# Antibody Fv variants against a DUF2384 domain-containing protein

Target, a DUF2384 domain-containing protein: MSVSFDTVRSLRKLVRLKLGATELERAYLNAPQTALGDRSPQEILERRDFYEIMRLSVMVSSMSPPNHSDTQAA

Starting Fv, with heavy and light chains each numbered sequentially: VH: QVQLVQSGAEVKKPGASVKVSCKASGYTFTDEPMHWVRQAPGQGLEWMGRIIPADGDTKYAPRLQDRVTMTRDTSTSTVYMELSSLRSEDTAVYYCARLDPGGIHIAYWGQGTTVTVSS VL: DVVMTQSPLSLPVTLGQPASISCKSSQSLLDLEGDNDLNWFQQRPGQSPRRLIYEASNRASGVPDRFSGSGSGTDFTLKISRVEAEDVGVYYCMQDLQVPYTFGQGTRLEIK

Predicted starting complex, target first:
């Protein structure tokens, strides 16, 4: 099952809005993650598989980007 | 039709705080981020930050991050911008602005709220 | 921060003549999708800003076709092919590639 290009576009938009900087966005999109079956978010977006996209969407929606104080790490 | 209606003009003394509201209508409020931009008299535009109404996530301009707070009330479709420790240089018109549906660029602007800070 | 530099800052134009406004960024505005994250706004006297152009060259809905945008990377231009009386105002470029979003200083267009 393949998701629409509009859904992928909206998810890319959310990543950009959450991270706020091109270098952070690039780093996130290109990093393989175990939770994504060792795929990068960029690979998930290119594949447009329904279940992979839904998993990524939940991860992005719950993302808490670094605040104005970058020393607030857990 | 999309409308962004802001609260009325404010006069404040230095050191006080101001809270400006922006009530949205004509679209699903939680679908689109809201930005704030200000303009000092006779000056250009300065981006202050944005809020994502669905979850309240904020990102602020570094120059203002210690003094600005943005919140929203989904039950009234309203965004708030609060600026504390006011100075005379905070005298400006404050605009809320919304993205294009499905876009990432600012497309719609509120009518503006004049905030005057005078000693 | 990305510095946006507009020229000229003041632009007197005769009605019916073309106008051209330059905007230069301190770094490339090409995003990961290959789009230039450069916007143009018009602010008529006493009004809120109005979007004219997004992604460097796309005219926003309801904007007359005498307005056009061009450029890529760091150099961008807004053109008005035939200036009309209602075009009086201040024009701003803005980058939204990265936070903080930043504006040019503005170009005041006047009828001489």
């Amino acid at each position: 099952m393949s998701v629409s290009f509009d859904t992928v576009r909206s998810l890319r938009k959310l990543v950009r809005l959450k991270l706020g900087a091109t270098e952070l966005e690039r780093a996130y999109l290109n990093a393989p993650q175990t939770a994504l079956g060792d795929r990068s978010p960029q690979e998930i977006l290119e594949r447009r598989d329904f279940y992979e996209i839904m998993r990524l969407s939940v991860m992005v929606s719950s993302m808490s980007p670094p605040n104005h104080s970058d020393t607030q790490a857990a | 039709q999309v409308q962004l209606v802001q609260s009325g003009a404010e006069v404040k003394k230095p050191g006080a705080s101001v809270k400006v509201s922006c009530k949205a209508s004509g679209y699903t409020f939680t679908d689109e981020p809201m930005h704030w931009v200000r303009q000092a008299p006779g000056q250009g535009l300065e981006w202050m930050g944005r809020i994502i109404p669905a979850d309240g996530d904020t990102k602020y301009a570094p120059r203002l991050q210690d003094r600005v707070t943005m919140t929203r009330d989904t039950s009234t479709s309203t965004v708030y911008m609060e600026l504390s420790s006011l100075r005379s240089e905070d005298t400006a018109v404050y605009y809320c602005a919304r993205l294009d549906p499905g876009g990432i660029h600012i497309a719609y602007w509120g009518q503006g709220t004049t905030v005057t800070v005078s000693s | 921060d990305v510095v946006m530099t507009q020229s000229p800052l003041s632009l007197p134009v005769t009605l019916g003549q073309p106008a051209s406004i330059s905007c230069k960024s301190s770094q490339s505005l090409l995003d990961l999708e290959g789009d230039n994250d450069l916007n143009w706004f018009q602010q008529r006297p006493g009004q809120s800003p109005r979007r004219l152009i997004y992604e460097a060259s796309n005219r926003a809905s309801g904007v007359p076709d005498r307005f056009s945008g061009s450029g890529s990377g760091t150099d961008f231009t807004l053109k008005i092919s035939r200036v009309e009386a209602e075009d009086v105002g201040v024009y701003y470029c803005m980058q939204d590639l990265q936070v903080p979003y930043t504006f040019g200083q503005g170009t005041r267009l006047e009828i001489k």

All structures and binding outcomes described here were computed rather than measured.

Round 1. The predicted affinity of heavy L99->N, set against the starting design, came out ahead. This CDR-H3 position only grazed target K13 and L17, as either leucine or asparagine, so its own contacts did not explain the gain. Heavy D57 acquired packing and a salt bridge with target K18, which suggested an indirect effect. The variant became the baseline.

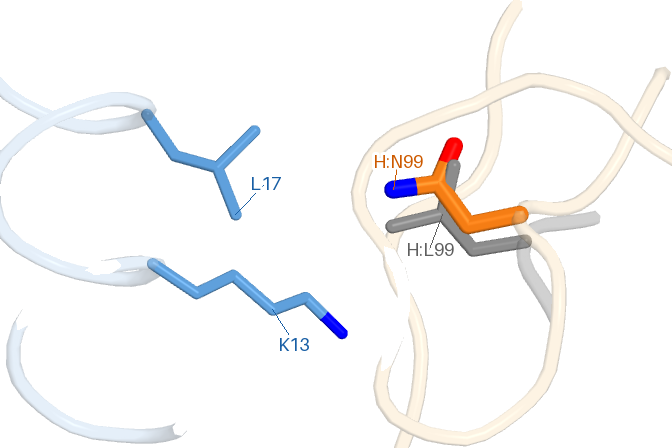
Heavy L99->N near target K13 and L17, with the old side chain in gray, the new one in orange and target residues in blue. In every panel, a dashed line is a polar contact in that particular model; the description keeps to bonds found in a majority of the models.

Round 2. Heavy R50->I lowered the predicted affinity, and the baseline was kept. In CDR-H2, the arginine had hydrogen-bonded to the backbone of target L17, whereas isoleucine, whose side chain has no donor, only packed against that residue. The pose shifted, and heavy D57 lost its packing on target K18. New contacts, including a salt bridge from light D35 to target R9, apparently did not compensate.

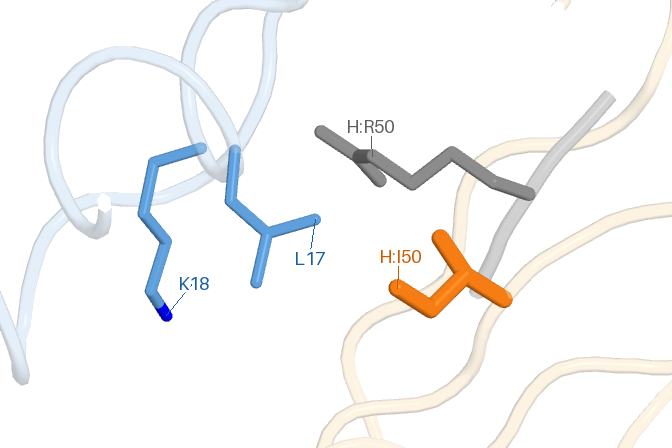
Heavy R50->I with target L17 and K18.

Round 3. Heavy P33->W / light E33->Y / light D96->K was predicted to lose to the baseline by a wide margin. Heavy P33 had rested on target L17, light E33 had formed a salt bridge with target R12, and the light D96 backbone had hydrogen-bonded to target R16. The variant could not be placed reliably. Removing two acids and adding a lysine near these arginines may have been costly, although no edit was isolated.

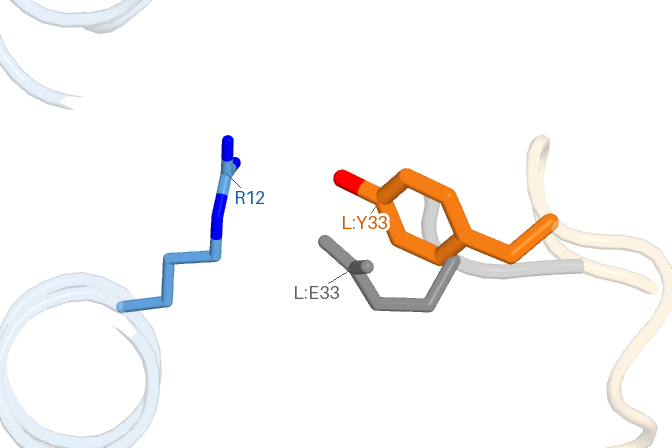
Light E33->Y with target R12, the variant overlaid on the baseline pose.

Round 4. Against the target, light D31->W / light L32->N / light D37->W was predicted to perform far worse than the baseline. Both CDR-L1 aspartates had formed salt bridges with target R16, while the leucine lay against target T22, E25 and R26. No dependable pose emerged. The tryptophans could not supply the lost charges and may also have crowded the loop.

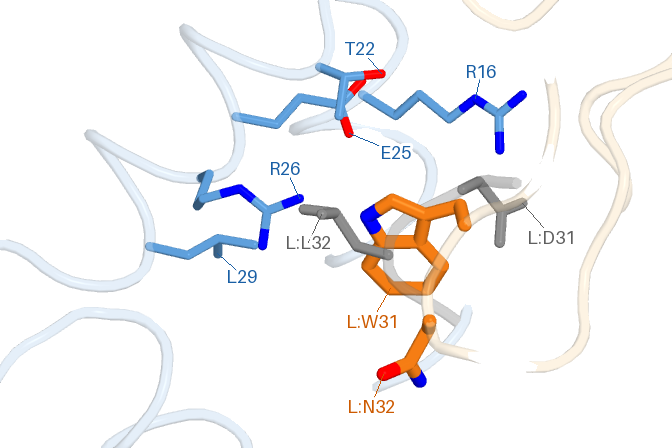
Light D31->W / light L32->N overlaid on the baseline pose, with target R16, T22, E25, R26 and L29.

Round 5. The computed affinity of heavy P33->A / light L32->Y / light L97->D came out ahead, and all three edits entered the baseline. Heavy A33 kept the CDR-H1 contact with target L17. In a shifted pose, light Y32 packed against target R26, L29 and Q42 and hydrogen-bonded to target N30 and Q42. In CDR-L3, where leucine had only brushed target R16 and T22, light D97 hydrogen-bonded to both through its backbone and to T22 through its side chain. Light D37 also gained a bond to target T22, while light D31 lost its salt bridge. The richer polar network plausibly helped, but the credit could not be divided.

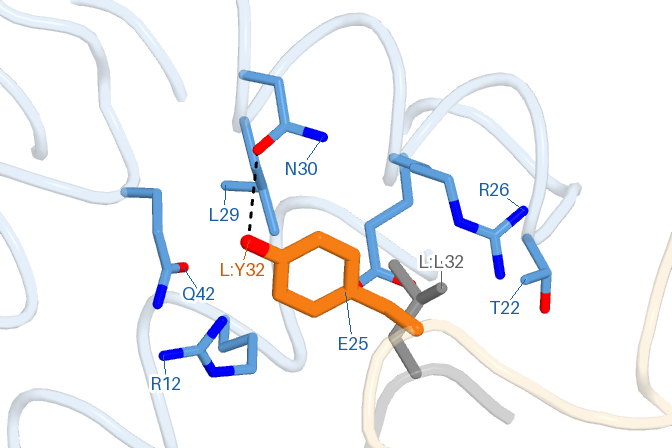
Light L32->Y with target R12, T22, E25, R26, L29, N30 and Q42.

Round 6. Heavy N99->V / light Y32->Q sharply lowered the modelled affinity relative to the baseline. Heavy V99 made no lasting target contact, and light Q32 merely skimmed the helix that tyrosine had engaged. Light D97 also lost backbone hydrogen bonds to target R16 and T22, suggesting that the disturbance reached beyond the edited loops.

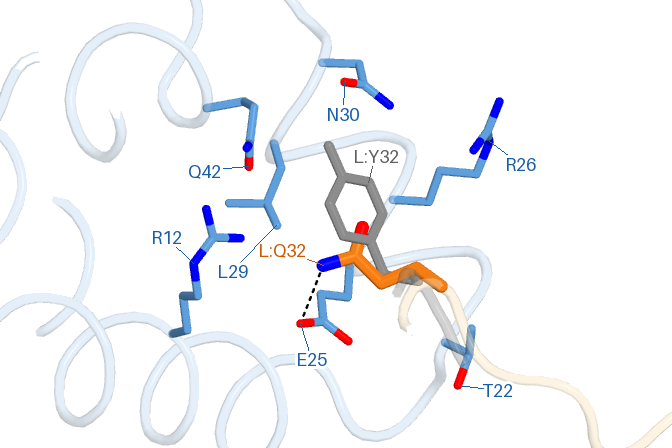
Light Y32->Q with target R12, T22, E25, R26, L29, N30 and Q42.

Round 7. Heavy N99->P / heavy P101->N / light D96->G lost heavily to the baseline in predicted binding and gave no trustworthy pose. Heavy N99 had lightly touched target K13 and L17, heavy P101 had grazed target R9, and light D96 had bonded to target R16 through its backbone. Because proline restricts a backbone and glycine loosens it, altered CDR3 loop shapes were a possible cause.

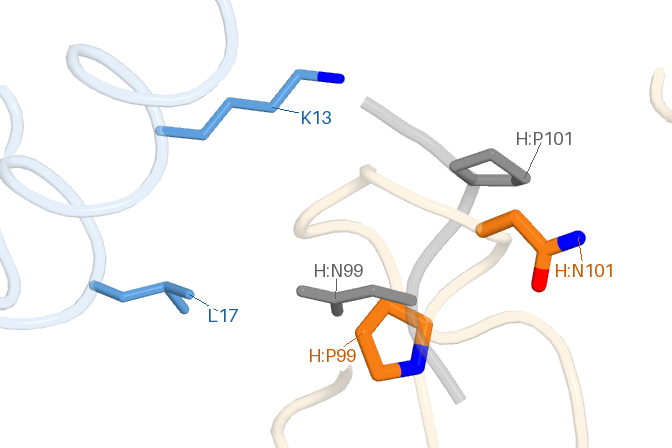
Heavy N99->P / heavy P101->N with target K13 and L17.

Round 8. The heavy A33->G / heavy K59->F form was expected to bind far more weakly than the baseline. Without the alanine methyl group, heavy G33 scarcely reached target L17. Heavy K59 had packed against target L19 and G20, but phenylalanine met target N67 instead. The pose moved, and light D37 and D97 lost hydrogen bonds to target T22, which may account for part of the decline.

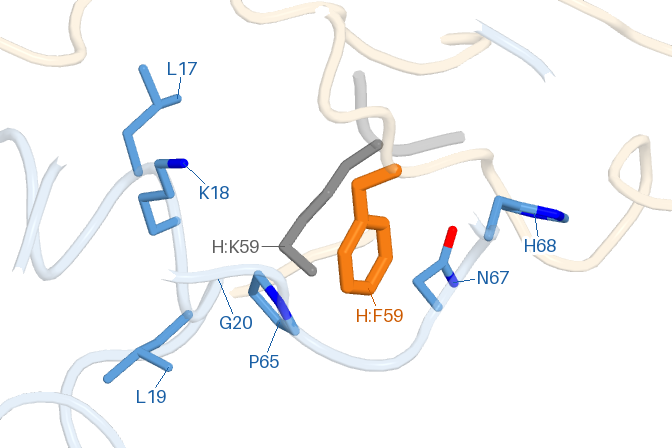
Heavy K59->F with target L17 to G20, P65, N67 and H68.

Round 9. The predicted affinity of heavy D57->G / heavy A107->S / light Y32->F came out far behind the baseline. Glycine removed the carboxylate paired with target K18, and phenylalanine lacked the hydroxyl of a tyrosine that had bonded to target N30 and Q42. Heavy A107 in CDR-H3 had made no stable contact. Either polar loss could have mattered, but the variant's pose was too uncertain to interpret.

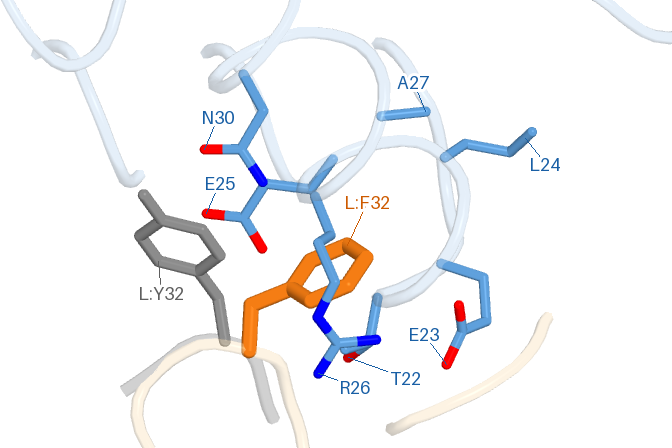
Light Y32->F overlaid on the baseline pose, with target T22 to A27 and N30.

Round 10. Heavy K59->L / heavy I104->E reduced the computed affinity, leaving the baseline in place. Heavy L59 contacted target H68 instead of L19 and G20. In CDR-H3, heavy E104 traded packing on target R16 and L17 for packing on K13 and a salt bridge with R16, while heavy E32 lost its bridge to target K13. Adding an acid beside a basic patch was evidently not enough in this combination.

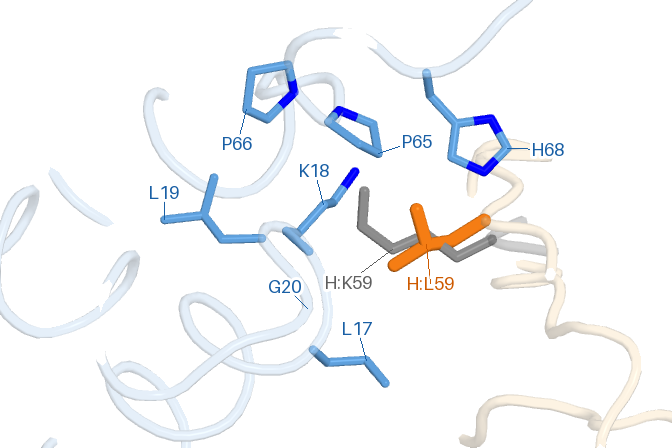
Heavy K59->L with target L17 to G20, P65, P66 and H68.

Round 11. Light Y32->V / light D37->N won on predicted binding and became the baseline. The smaller light V32 packed against target E25 and R26 without the tyrosine's hydrogen bonds. Light N37 kept the hydrogen bond to target T22 but gave up the salt bridge with target R16. These contacts did not explain the improvement, although they suggested that the lost bonds were dispensable in this pairing.

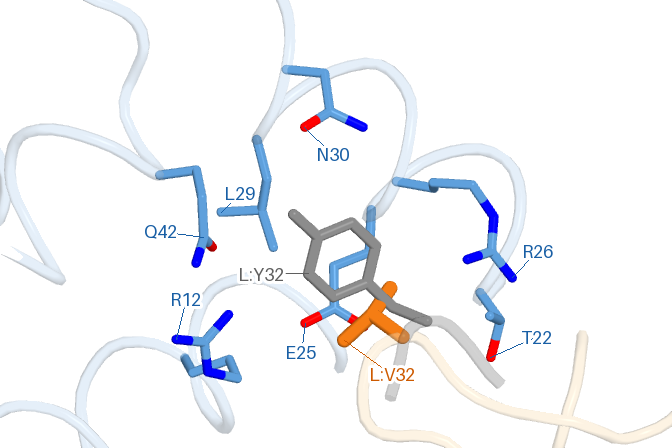
Light Y32->V with target R12, T22, E25, R26, L29, N30 and Q42.

Round 12. The heavy D55->E / light D97->G form performed far worse than the baseline in the predictions. The longer heavy E55 preserved the CDR-H2 salt bridge with target K18. Light G97 still bonded to target T22 through its backbone, but lost the side-chain bond to T22 and the backbone bond to target R16. This made glycine the likelier cause, although it was not tested alone.

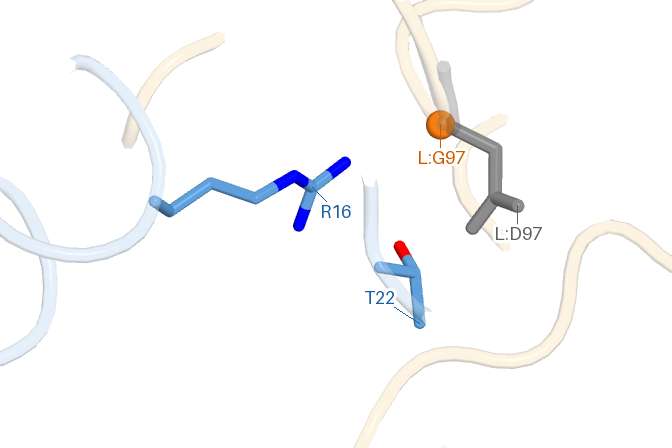
Light D97->G with target R16 and T22.

Round 13. The modelled affinity of light N37->H, set against the baseline, came out far behind. Asparagine had hydrogen-bonded to target T22, whereas histidine made only glancing contact with target R16. Since aspartate had also been able to form that bond, the position appeared to suit a short polar side chain better than a ring.

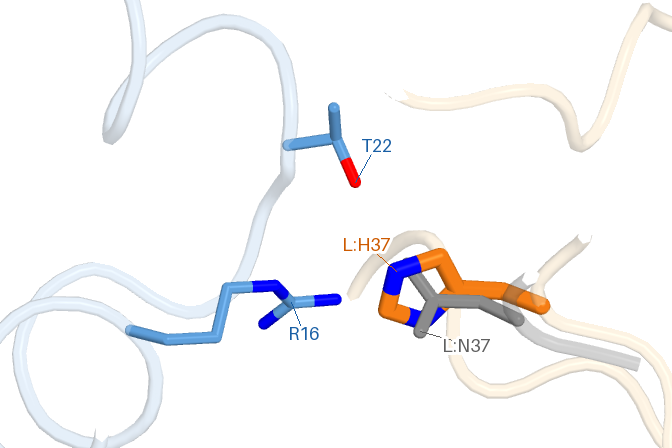
Light N37->H with target R16 and T22.

Round 14. Heavy D55->Y / light D31->N / light Y101->E cut the predicted affinity to far below the baseline and left the binding mode unresolved. Heavy D55 had paired with target K18. Light D31 had only brushed target T22 and R26, as light Y101 in CDR-L3 had target R16. Added bulk in CDR-H2 or lost aromatic support in CDR-L3 might have contributed, but the contacts could not settle this.

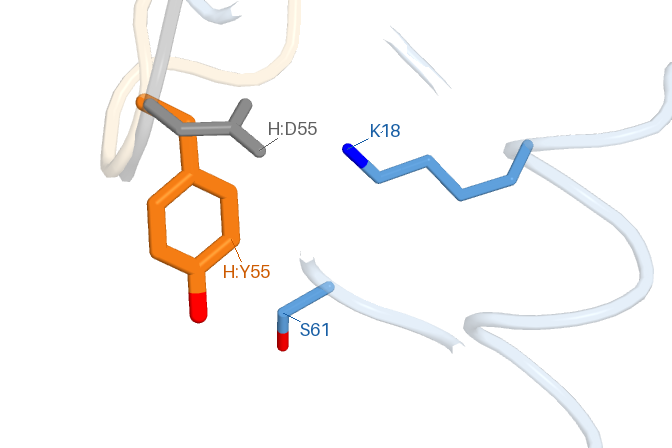
Heavy D55->Y overlaid on the baseline pose, with target K18 and S61.

Round 15. Light E33->K / light D97->R trailed the baseline by a large margin in computed binding, with no reliable pose. Light E33 had formed a salt bridge with target R12, and light D97 had hydrogen-bonded to target R16 and T22. Both edits reversed a charge near target arginines, so repulsion was a reasonable explanation.

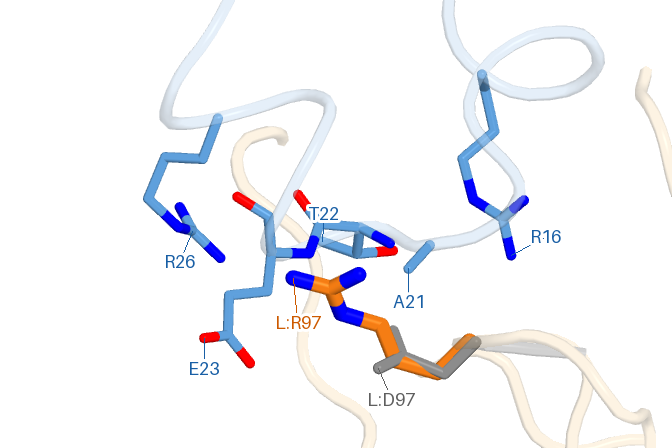
Light D97->R overlaid on the baseline pose, with target R16, A21, T22, E23 and R26.

Round 16. Against the target, heavy D57->G / heavy G102->D was predicted to fare far worse than the baseline. Heavy G57 lost the packing and salt bridge with target K18 and the hydrogen bond to target S64. Heavy D102, like the CDR-H3 glycine it replaced, hardly touched target R9. The pose shifted, and heavy K59 lost its bond to the target K18 backbone. Together with round 9, this pointed to a role for heavy D57 without isolating it.

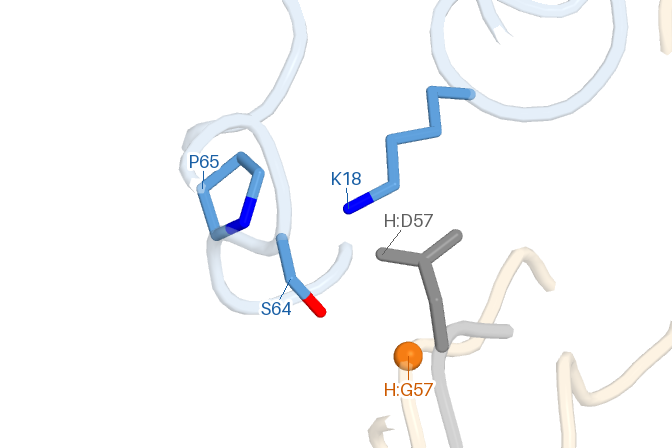
Heavy D57->G with target K18, S64 and P65.

Round 17. The predicted affinity of heavy D55->L came out about even with the baseline, which was retained. Leucine exchanged the salt bridge with target K18 for packing against target S61. In the shifted pose, heavy I52 and K59 also lost contacts with target K18. The new packing may have offset these losses.

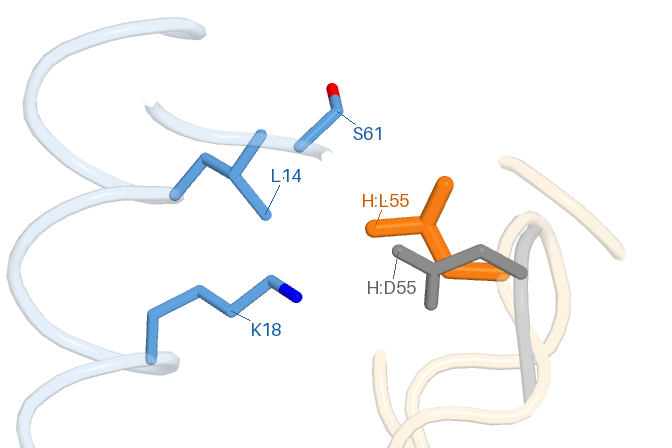
Heavy D55->L with target L14, K18 and S61, the old binder overlaid on the new pose.

The best design overall was that of round 11, which carried heavy P33->A / heavy L99->N / light L32->V / light D37->N / light L97->D relative to the start. Its predicted binding was far better than the starting design's, and its interface was modelled with confidence.

Final Fv: VH: QVQLVQSGAEVKKPGASVKVSCKASGYTFTDEAMHWVRQAPGQGLEWMGRIIPADGDTKYAPRLQDRVTMTRDTSTSTVYMELSSLRSEDTAVYYCARNDPGGIHIAYWGQGTTVTVSS VL: DVVMTQSPLSLPVTLGQPASISCKSSQSLLDVEGDNNLNWFQQRPGQSPRRLIYEASNRASGVPDRFSGSGSGTDFTLKISRVEAEDVGVYYCMQDDQVPYTFGQGTRLEIK

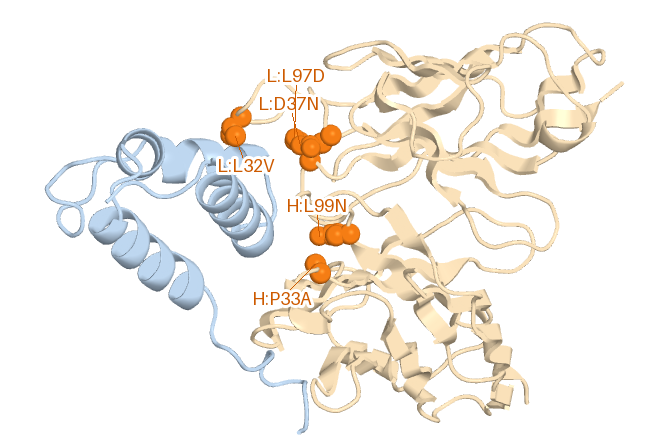
The final complex, with the target in pale blue, the binder in pale orange and side chains that differ from the start as orange spheres.

The predictions favored a binder that met the target's basic helix with acids and the following turn with hydrogen bonds. Heavy E32 paired with target K13, light E33 with target R12, and heavy D55 and D57 with target K18, although leucine was tolerated at heavy 55. Long donors at heavy R50 and K59 reached the backbone of target L17 and K18, while heavy I52 and I104 supplied hydrophobic packing. Short polar side chains at light N37 and D97 held target T22, and the backbones of heavy G103, light D96 and light V99 bonded to target K13, R16 and G20, respectively. Asparagine was preferred to leucine at heavy 99, and compact side chains sufficed at heavy A33 and light V32.

The predictions disfavored isoleucine at heavy 50 and histidine at light 37. On the less direct evidence of combined edits, they also argued against positive charges near the target arginines, tryptophans in the CDR1 loops, hydrophobic replacements for heavy K59, and glycine in place of contacting residues.